# Fitting an antibody to the loops of HMF1

We start with an antibody Fv that sits on surface loops of the protein HMF1 from Saccharomycetales.

Target: MKQVTWEQVGQKFNPILSPAYISNGLVLSSGSVGVRSDGVVAETAAEQTTLAIENMKTVLEKSGSNLNKVVKVLLFITDEKDSKVVNEVYHKYFPHSPARSCVIVKFPSTSLKVELECVAEVV

Starting design: VH: QVQLVQSGAEVKKPGASVKVSCKAFGYTFTKGSIHWVRQAPGQGLEWVGWINPEVPDFNYAQKFQGRVTMTRDTSISTAYMELSRLRSDDTAVYYCARYALGGKASVIWGQGTMVTVSS VL: DIQMTQSPSSVSASVGDRVTIACRASESVSKYLNWYQQRPGKAPQLLIYAATSLQSGVPSRFSGSGSGTDFTLTINSLQPEDFATYYCQQTLSVPNTFGGGTKLEIK

Folding the sequences together gives this model.
């Protein structure tokens, strides 16, 4: 197994977790949220979904994979009313319909509305 | 409407510390991030880091790790940047800039704070 | 770190001219690219965000184009107030690096 580091993906070091691990031909990612690298949290659920998936894309590409290799997703949202707009954005990025669960949660930050994590095949 | 007002110029000796303040007006202070950017005389812009005052969360450029601390006081809508172990090549104008939340991109700059480090 | 290279480092032009300024990223930054104007002795000001979107209050003679690694700021019909230094900044990854700047001078 191989750790992907925060330096490799261009994100803030966090000693508690890694952005991903590579094991047995799979990339197993941590959750990505709708926060820009300039520290701004996107305002709407749709915008947060776009940004969260773009952040995940960066992690995957730095891990030797890409979005079209994703086979499993966990999707976390804070409000069921956002489900439609989140799915509309999501489907544009994942037209191959990977396996998925979606659950309603609370996040430590009250500004977060969406988080995704995934499993993808290494290219 | 949105305005950032910074503390006044500082003159420091090598080895000292400086703490620059950035007071925000005209928006909800916890919405957005405050970036710190410096500019040495006659030089370009250099990113130092940012603080998001909500949690807070922050990120520093590697060259400043261990010397810079970014903090905030939400009760007075003020962000701070403290730089320690100053050396002459830290002489620069230090700007704060607010990066806007979602939907709209907006970057509003403070007026800058000159920090001079000389023996 | 993603390095941002601006060209040219300086340019002389006359009022009414069309000027283009280039910014190249060492790896893709998608559309996460801002342009700033800095007049002498003043703080920078945002002109363009997300590579192509004009900030409110900025004259329409300014435009941005590009995505990925190659970006251009265009100023159509230069005005006297446009003589300044221009910077690009990527905001895809930390550190949020700036380009080296392009000084636009009156001929």
């Amino acid at each position: 197994m191989k750790q992907v580091t925060w330096e490799q993906v261009g994100q803030k070091f966090n000693p508690i977790l890694s952005p991903a691990y590579i094991s047995n031909g799979l990339v197993l990612s941590s959750g990505s949220v709708g926060v820009r690298s300039d520290g701004v949290v996107a305002e709407t659920a749709a915008e947060q979904t776009t940004l969260a998936i773009e952040n995940m894309k960066t992690v995957l590409e730095k891990s030797g994979s890409n979005l079209n290799k994703v086979v499993k997703v966990l999707l976390f949202i804070t409000d069921e009313k956002d489900s439609k707009v989140v799915n509309e954005v999501y489907h544009k990025y994942f037209p191959h319909s990977p396996a998925r669960s979606c659950v309603i949660v609370k996040f430590p930050s009250t500004s977060l509305k969406v988080e995704l994590e995934c499993v993808a095949e290494v290219v | 409407q949105v305005q950032l007002v910074q503390s006044g110029a500082e003159v420091k000796k090598p080895g000292a510390s400086v703490k620059v303040s950035c007071k925000a007006f005209g928006y909800t202070f916890t919405k957005g991030s405050i970036h710190w950017v410096r500019q040495a005389p006659g030089q370009g812009l250099e990113w130092v880091g940012w603080i998001n005052p909500e949690v807070p969360d922050f990120n520093y450029a590697q060259k400043f790790q261990g010397r810079v601390t970014m903090t905030r006081d939400t009760s007075i809508s003020t962000a701070y940047m403290e730089l320690s172990r100053l050396r002459s090549d830290d002489t620069a104008v230090y700007y704060c800039a607010r990066y806007a939340l979602g939907g709209k991109a907006s970057v509003i700059w403070g007026q800058g704070t000159m920090v001079t480090v000389s023996s | 770190d993603i390095q941002m290279t601006q060209s040219p480092s300086s340019v002389s032009a006359s009022v009414g001219d069309r000027v283009t300024i280039a910014c190249r990223a060492s790896e893709s930054v998608s559309k996460y690219l801002n342009w700033y104007q800095q007049r002498p002795g003043k703080a920078p000001q945002l002109l363009i965000y997300a590579a192509t979107s004009l900030q409110s209050g900025v004259p329409s003679r300014f435009s941005g184009s590009g995505s990925g690694t190659d970006f251009t700021l265009t100023i159509n019909s230069l005005q006297p107030e446009d003589f300044a230094t221009y910077y690009c900044q990527q905001t895809l990854s930390v550190p949020n690096t700036f380009g080296g700047g392009t000084k636009l001078e009156i001929k």

Antibody residues are labelled heavy or light and numbered sequentially along each chain. Both chains close around the target's S37, D38 and G39. Alongside, heavy CDR2 reaches target K12 and the S109–S111 loop.

All structures and binding effects here are computed, not measured. Each design builds on the best so far, which we call the reference.

## 1. Heavy S33N

Heavy S33 hydrogen-bonds to the backbone of target D38 and rests against G39. Asparagine here is predicted to destabilize the complex severely. No reliable pose emerges, but the site may be too tight for a larger side chain.

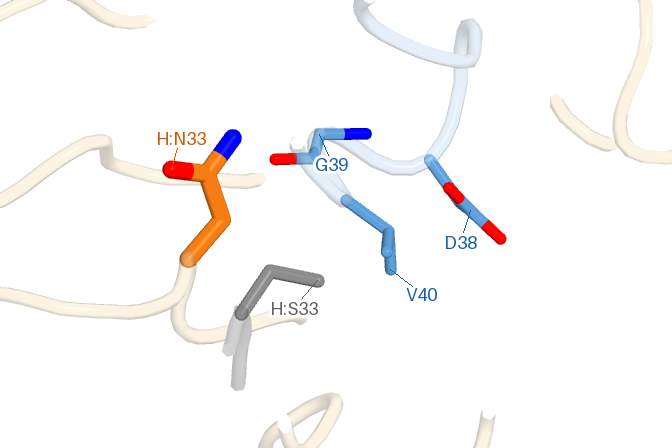
Heavy S33N beside target D38, G39 and V40, with the old side chain gray, the new one orange and the target blue. Here and below, any dashes link polar atoms that lie close in one sampled model; a bond that most other predictions lack is treated as absent in the text.

## 2. Heavy N52L/G103R

Heavy N52 hydrogen-bonds to the backbone of target G39, while heavy G103 has no steady partner. Predicted binding is greatly reduced, and the pose is uncertain. Leucine's side chain cannot make that bond, though either mutation could be responsible.

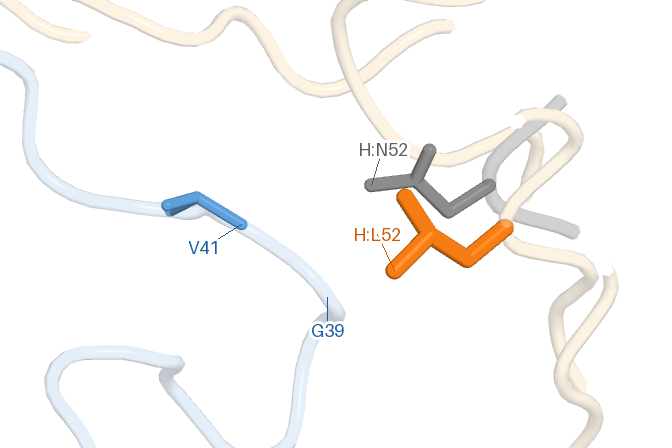
Heavy N52L near target G39 and V41.

## 3. Heavy N59D/light N96T

Heavy N59 lies against target K12, and light N96 hydrogen-bonds to target S37 and touches D38. This pair is expected to reduce affinity. Without a dependable pose, contacts cannot tell us why.

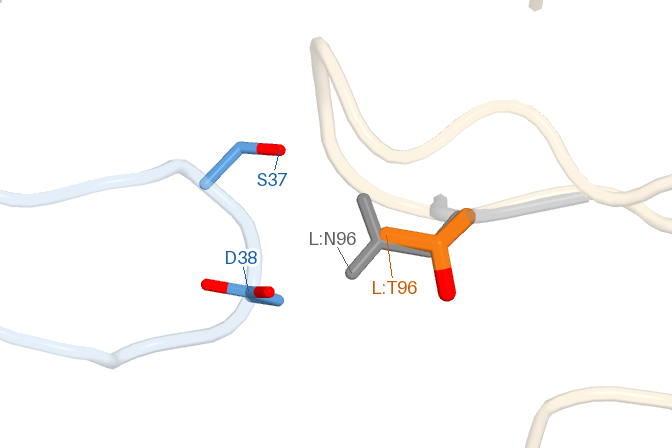
Light N96T, laid onto the earlier design's pose, with target S37 and D38.

## 4. Heavy G102Q/light N96D

We change light N96 again, beside target S37 and D38, along with heavy G102, which lacks a lasting contact. Predicted binding falls sharply, and no trustworthy pose results. A carboxylate might repel target D38, but its effect is not isolated.

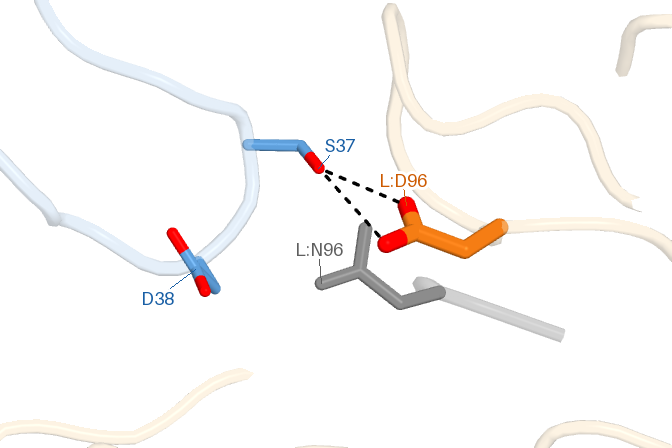
Light N96D with target S37 and D38.

## 5. Heavy V55L/G103N

Heavy V55 grazes target S109, and heavy G103 has no regular contact. The pair is predicted to stabilize the complex greatly, and this design becomes the reference.

Heavy L55 packs against target V41, while heavy N103 only brushes target E47. The longer hydrophobic side chain plausibly buries more surface, outweighing heavy E54's lost hydrogen bonds to target T110 and S111. This design alone cannot divide the credit.

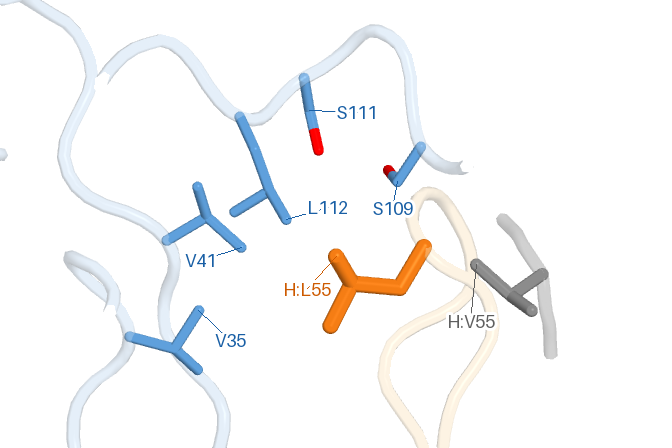
Heavy V55L among target V35, V41, S109, S111 and L112.

## 6. Heavy F58R/light S93N

Heavy F58 meets target K12 through packing and a backbone hydrogen bond. Light S93 touches target G10, and its backbone bonds to S37. Predicted binding is essentially unchanged, so the reference stays.

Light N93 keeps both contacts, while heavy R58 just skims target K12. Neither original side chain appears essential.

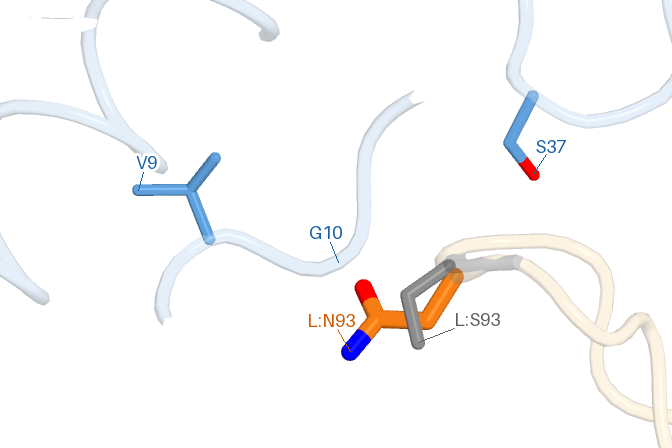
Light S93N with target V9, G10 and S37.

## 7. Heavy D57M/A105L

Heavy D57 forms a salt bridge with target K12, and heavy A105 has no consistent partner. These mutations are expected to enhance affinity, and we carry both forward.

Heavy M57 lies against target V35, and heavy L105 lightly touches target R36 and D38. Heavy E54 gains contacts with target S109 and T110. Several contacts with target K12 go, including the salt bridge, and heavy L101 leaves target V40. Nonpolar packing may be worth more here than the charge pair, although either mutation could contribute.

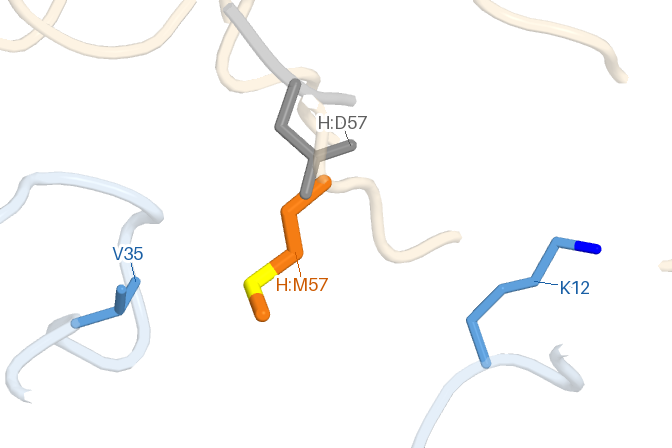
Heavy D57M with target K12 and V35.

## 8. Heavy Y99V/light T91Q

Both original residues pack against target D38, and the backbone of light T91 bonds to target S37. The pair is predicted to destabilize the complex strongly.

Heavy V99 touches target D38 and V40. Light Q91 keeps its backbone bond but loses its packing, and light S93, V94 and N96 lose hydrogen bonds to target S37. Perhaps the longer glutamine disturbs light CDR3, though valine may share the blame.

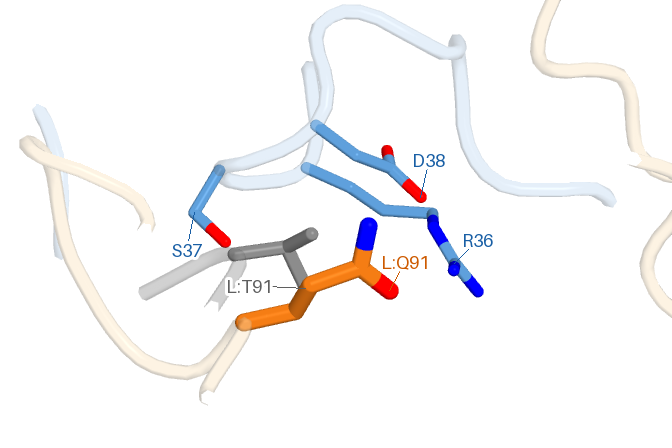
Light T91Q beside target R36, S37 and D38.

## 9. Heavy F58E

In this reference, heavy F58 rests against target K12. With glutamate, predicted binding stays about level, and we keep phenylalanine. Heavy E58 retains the packing and adds a salt bridge to that lysine, whose benefit may be cancelled by the cost of shedding water.

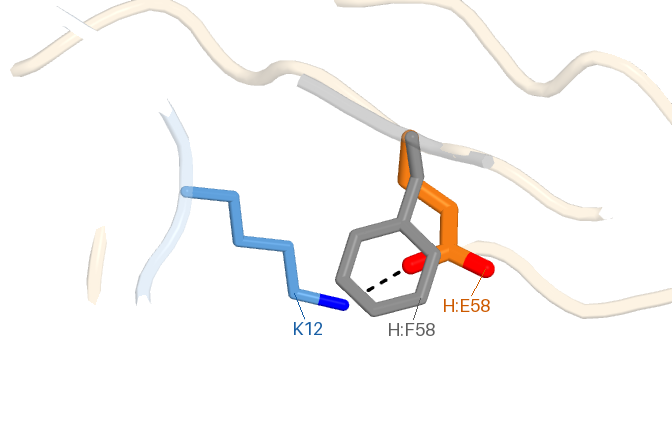
Heavy F58E with target K12.

## 10. Heavy N103G

Heavy N103 now makes only glancing contact with target E43. Restoring glycine improves predicted binding and gives us a new reference.

The glycine backbone hydrogen-bonds to target E43, and heavy L101 gains packing against target V40 and E43. Glycine probably lets the loop settle closer. This also suggests that heavy V55L drove the gain in design 5.

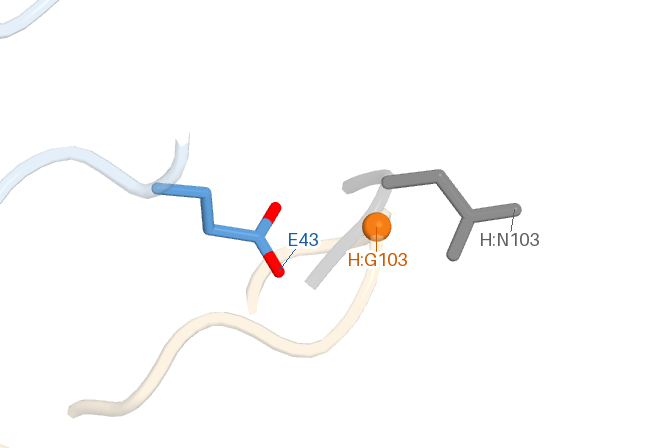
Heavy N103G with target E43.

## 11. Heavy F58E/L105F

Heavy F58 contacts target K12, while heavy L105 brushes target R36 and D38. Together, the mutations are expected to reduce affinity.

Heavy E58 again forms its salt bridge. Heavy F105 packs against target R36, but heavy L101 loses its own contact there. Since heavy F58E was neutral earlier, the bulky ring is the likelier cause.

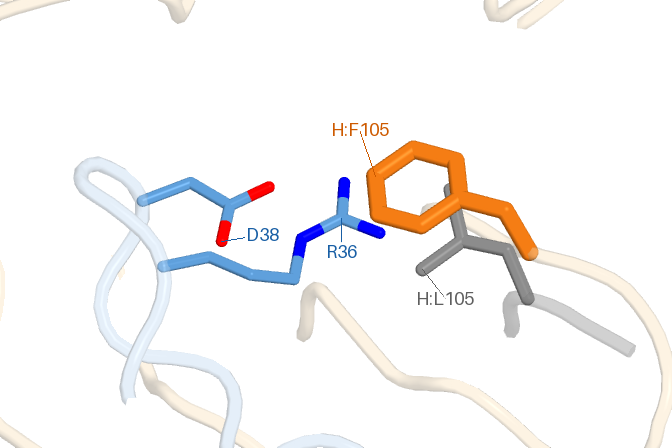
Heavy L105F near target R36 and D38.

## 12. Heavy N52L/light T91V

Heavy N52 bonds to the backbone of target G39, and light T91 contacts target S37 and D38. Predicted binding is reduced.

Light V91 preserves both contacts, whereas heavy L52 trades its hydrogen bond for packing against target V35. That missing bond would also fit design 2, though neither design isolates it.

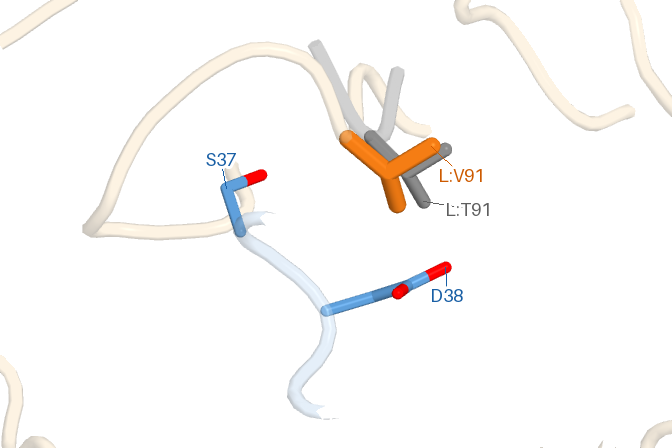
Light T91V with target S37 and D38.

## 13. Heavy E54N/light V94Q

Heavy E54 hydrogen-bonds across target S109, T110 and S111, and the backbone of light V94 bonds to target S37. This combination is predicted to destabilize the complex.

Light Q94 adds contacts with target S37, but heavy N54 holds only target S109. The shorter, neutral side chain probably cannot span the loop's hydroxyl and backbone groups, although the glutamine may also carry a cost.

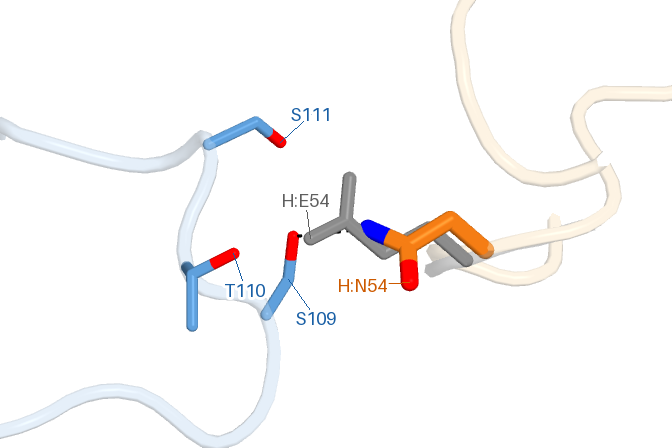
Heavy E54N with target S109, T110 and S111.

## 14. Heavy A100W

Heavy A100 only just reaches target V40. Tryptophan is expected to reduce affinity substantially.

The ring packs against target E43, and heavy Y99 and light N96 gain contact with target D38. Yet heavy E54 loses contacts with target S109 and T110, suggesting that the bulk shifts the antibody on its site.

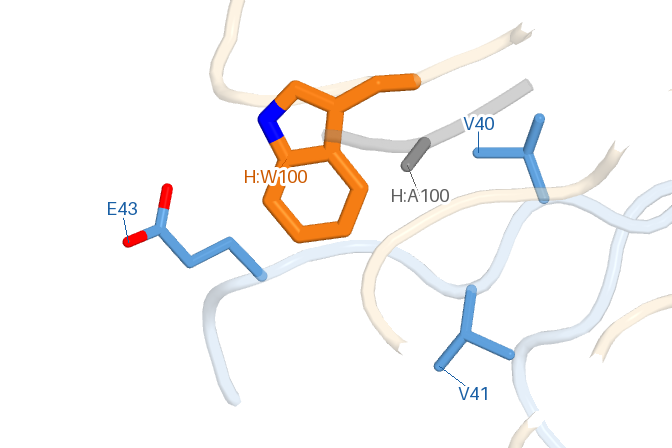
Heavy A100W among target V40, V41 and E43.

## 15. Light L92Y

Light L92 bonds to target S37 through its backbone. Predicted binding hardly moves, and the reference stands. Tyrosine keeps that bond, which may explain the tolerance. Light S93 and N96 lose their bonds to target S37 at no evident cost, so those two losses alone are unlikely to explain design 8.

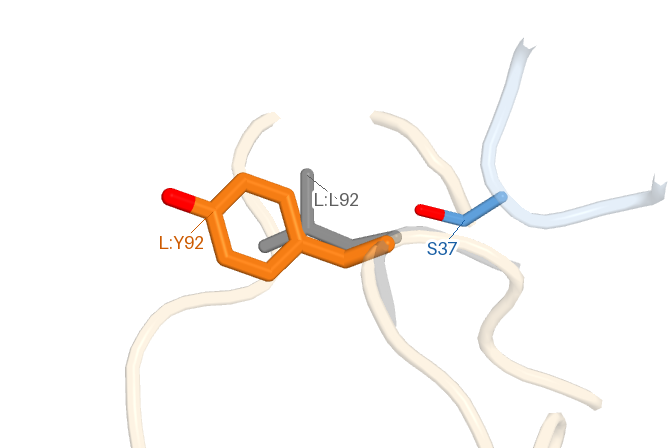
Light L92Y beside target S37.

## 16. Heavy Y99L

Heavy Y99 now touches target D38 and V40 only faintly. Leucine leaves expected affinity about the same and is not adopted. It packs against target D38, so an aromatic ring seems unnecessary here.

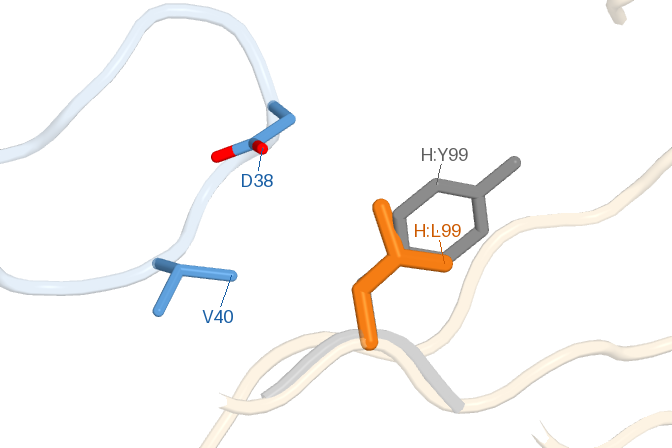
Heavy Y99L with target D38 and V40.

## What HMF1 wants from a binder

The best overall is design 10, which carries heavy V55L/D57M/A105L. Its interface is modelled with confidence, and its predicted binding is greatly improved over the start.

Final design: VH: QVQLVQSGAEVKKPGASVKVSCKAFGYTFTKGSIHWVRQAPGQGLEWVGWINPELPMFNYAQKFQGRVTMTRDTSISTAYMELSRLRSDDTAVYYCARYALGGKLSVIWGQGTMVTVSS VL: DIQMTQSPSSVSASVGDRVTIACRASESVSKYLNWYQQRPGKAPQLLIYAATSLQSGVPSRFSGSGSGTDFTLTINSLQPEDFATYYCQQTLSVPNTFGGGTKLEIK

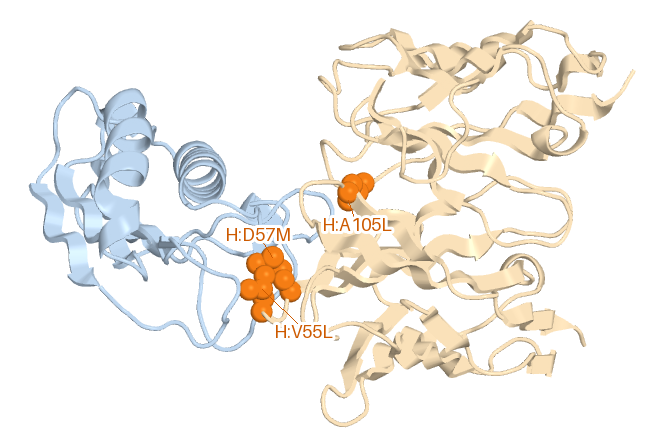
The final complex, with the target pale blue, the antibody pale orange and the side chains of heavy V55L/D57M/A105L as orange spheres.

The predictions favor a close polar fit around target S37–G39. Heavy S33, H35, W50 and N52 hydrogen-bond to that loop's backbone, while light CDR3 holds target S37, mostly through its own backbone.

Around this core, they favor longer hydrophobic side chains, with heavy L55 against target V41 and L112 and heavy M57 against target V35. They also favor glutamate at heavy 54 for the target's S109–S111 loop, and glycine at heavy 103 beside target E43.

Heavy 58 and 99 and light 92 and 93 tolerate some change, but an added salt bridge to target K12 brings no predicted gain. The clearest things to avoid are asparagine at heavy 33 and tryptophan at heavy 100. Paired mutations also argue, less directly, against phenylalanine at heavy 105 and against replacing heavy N52, light T91 or light N96.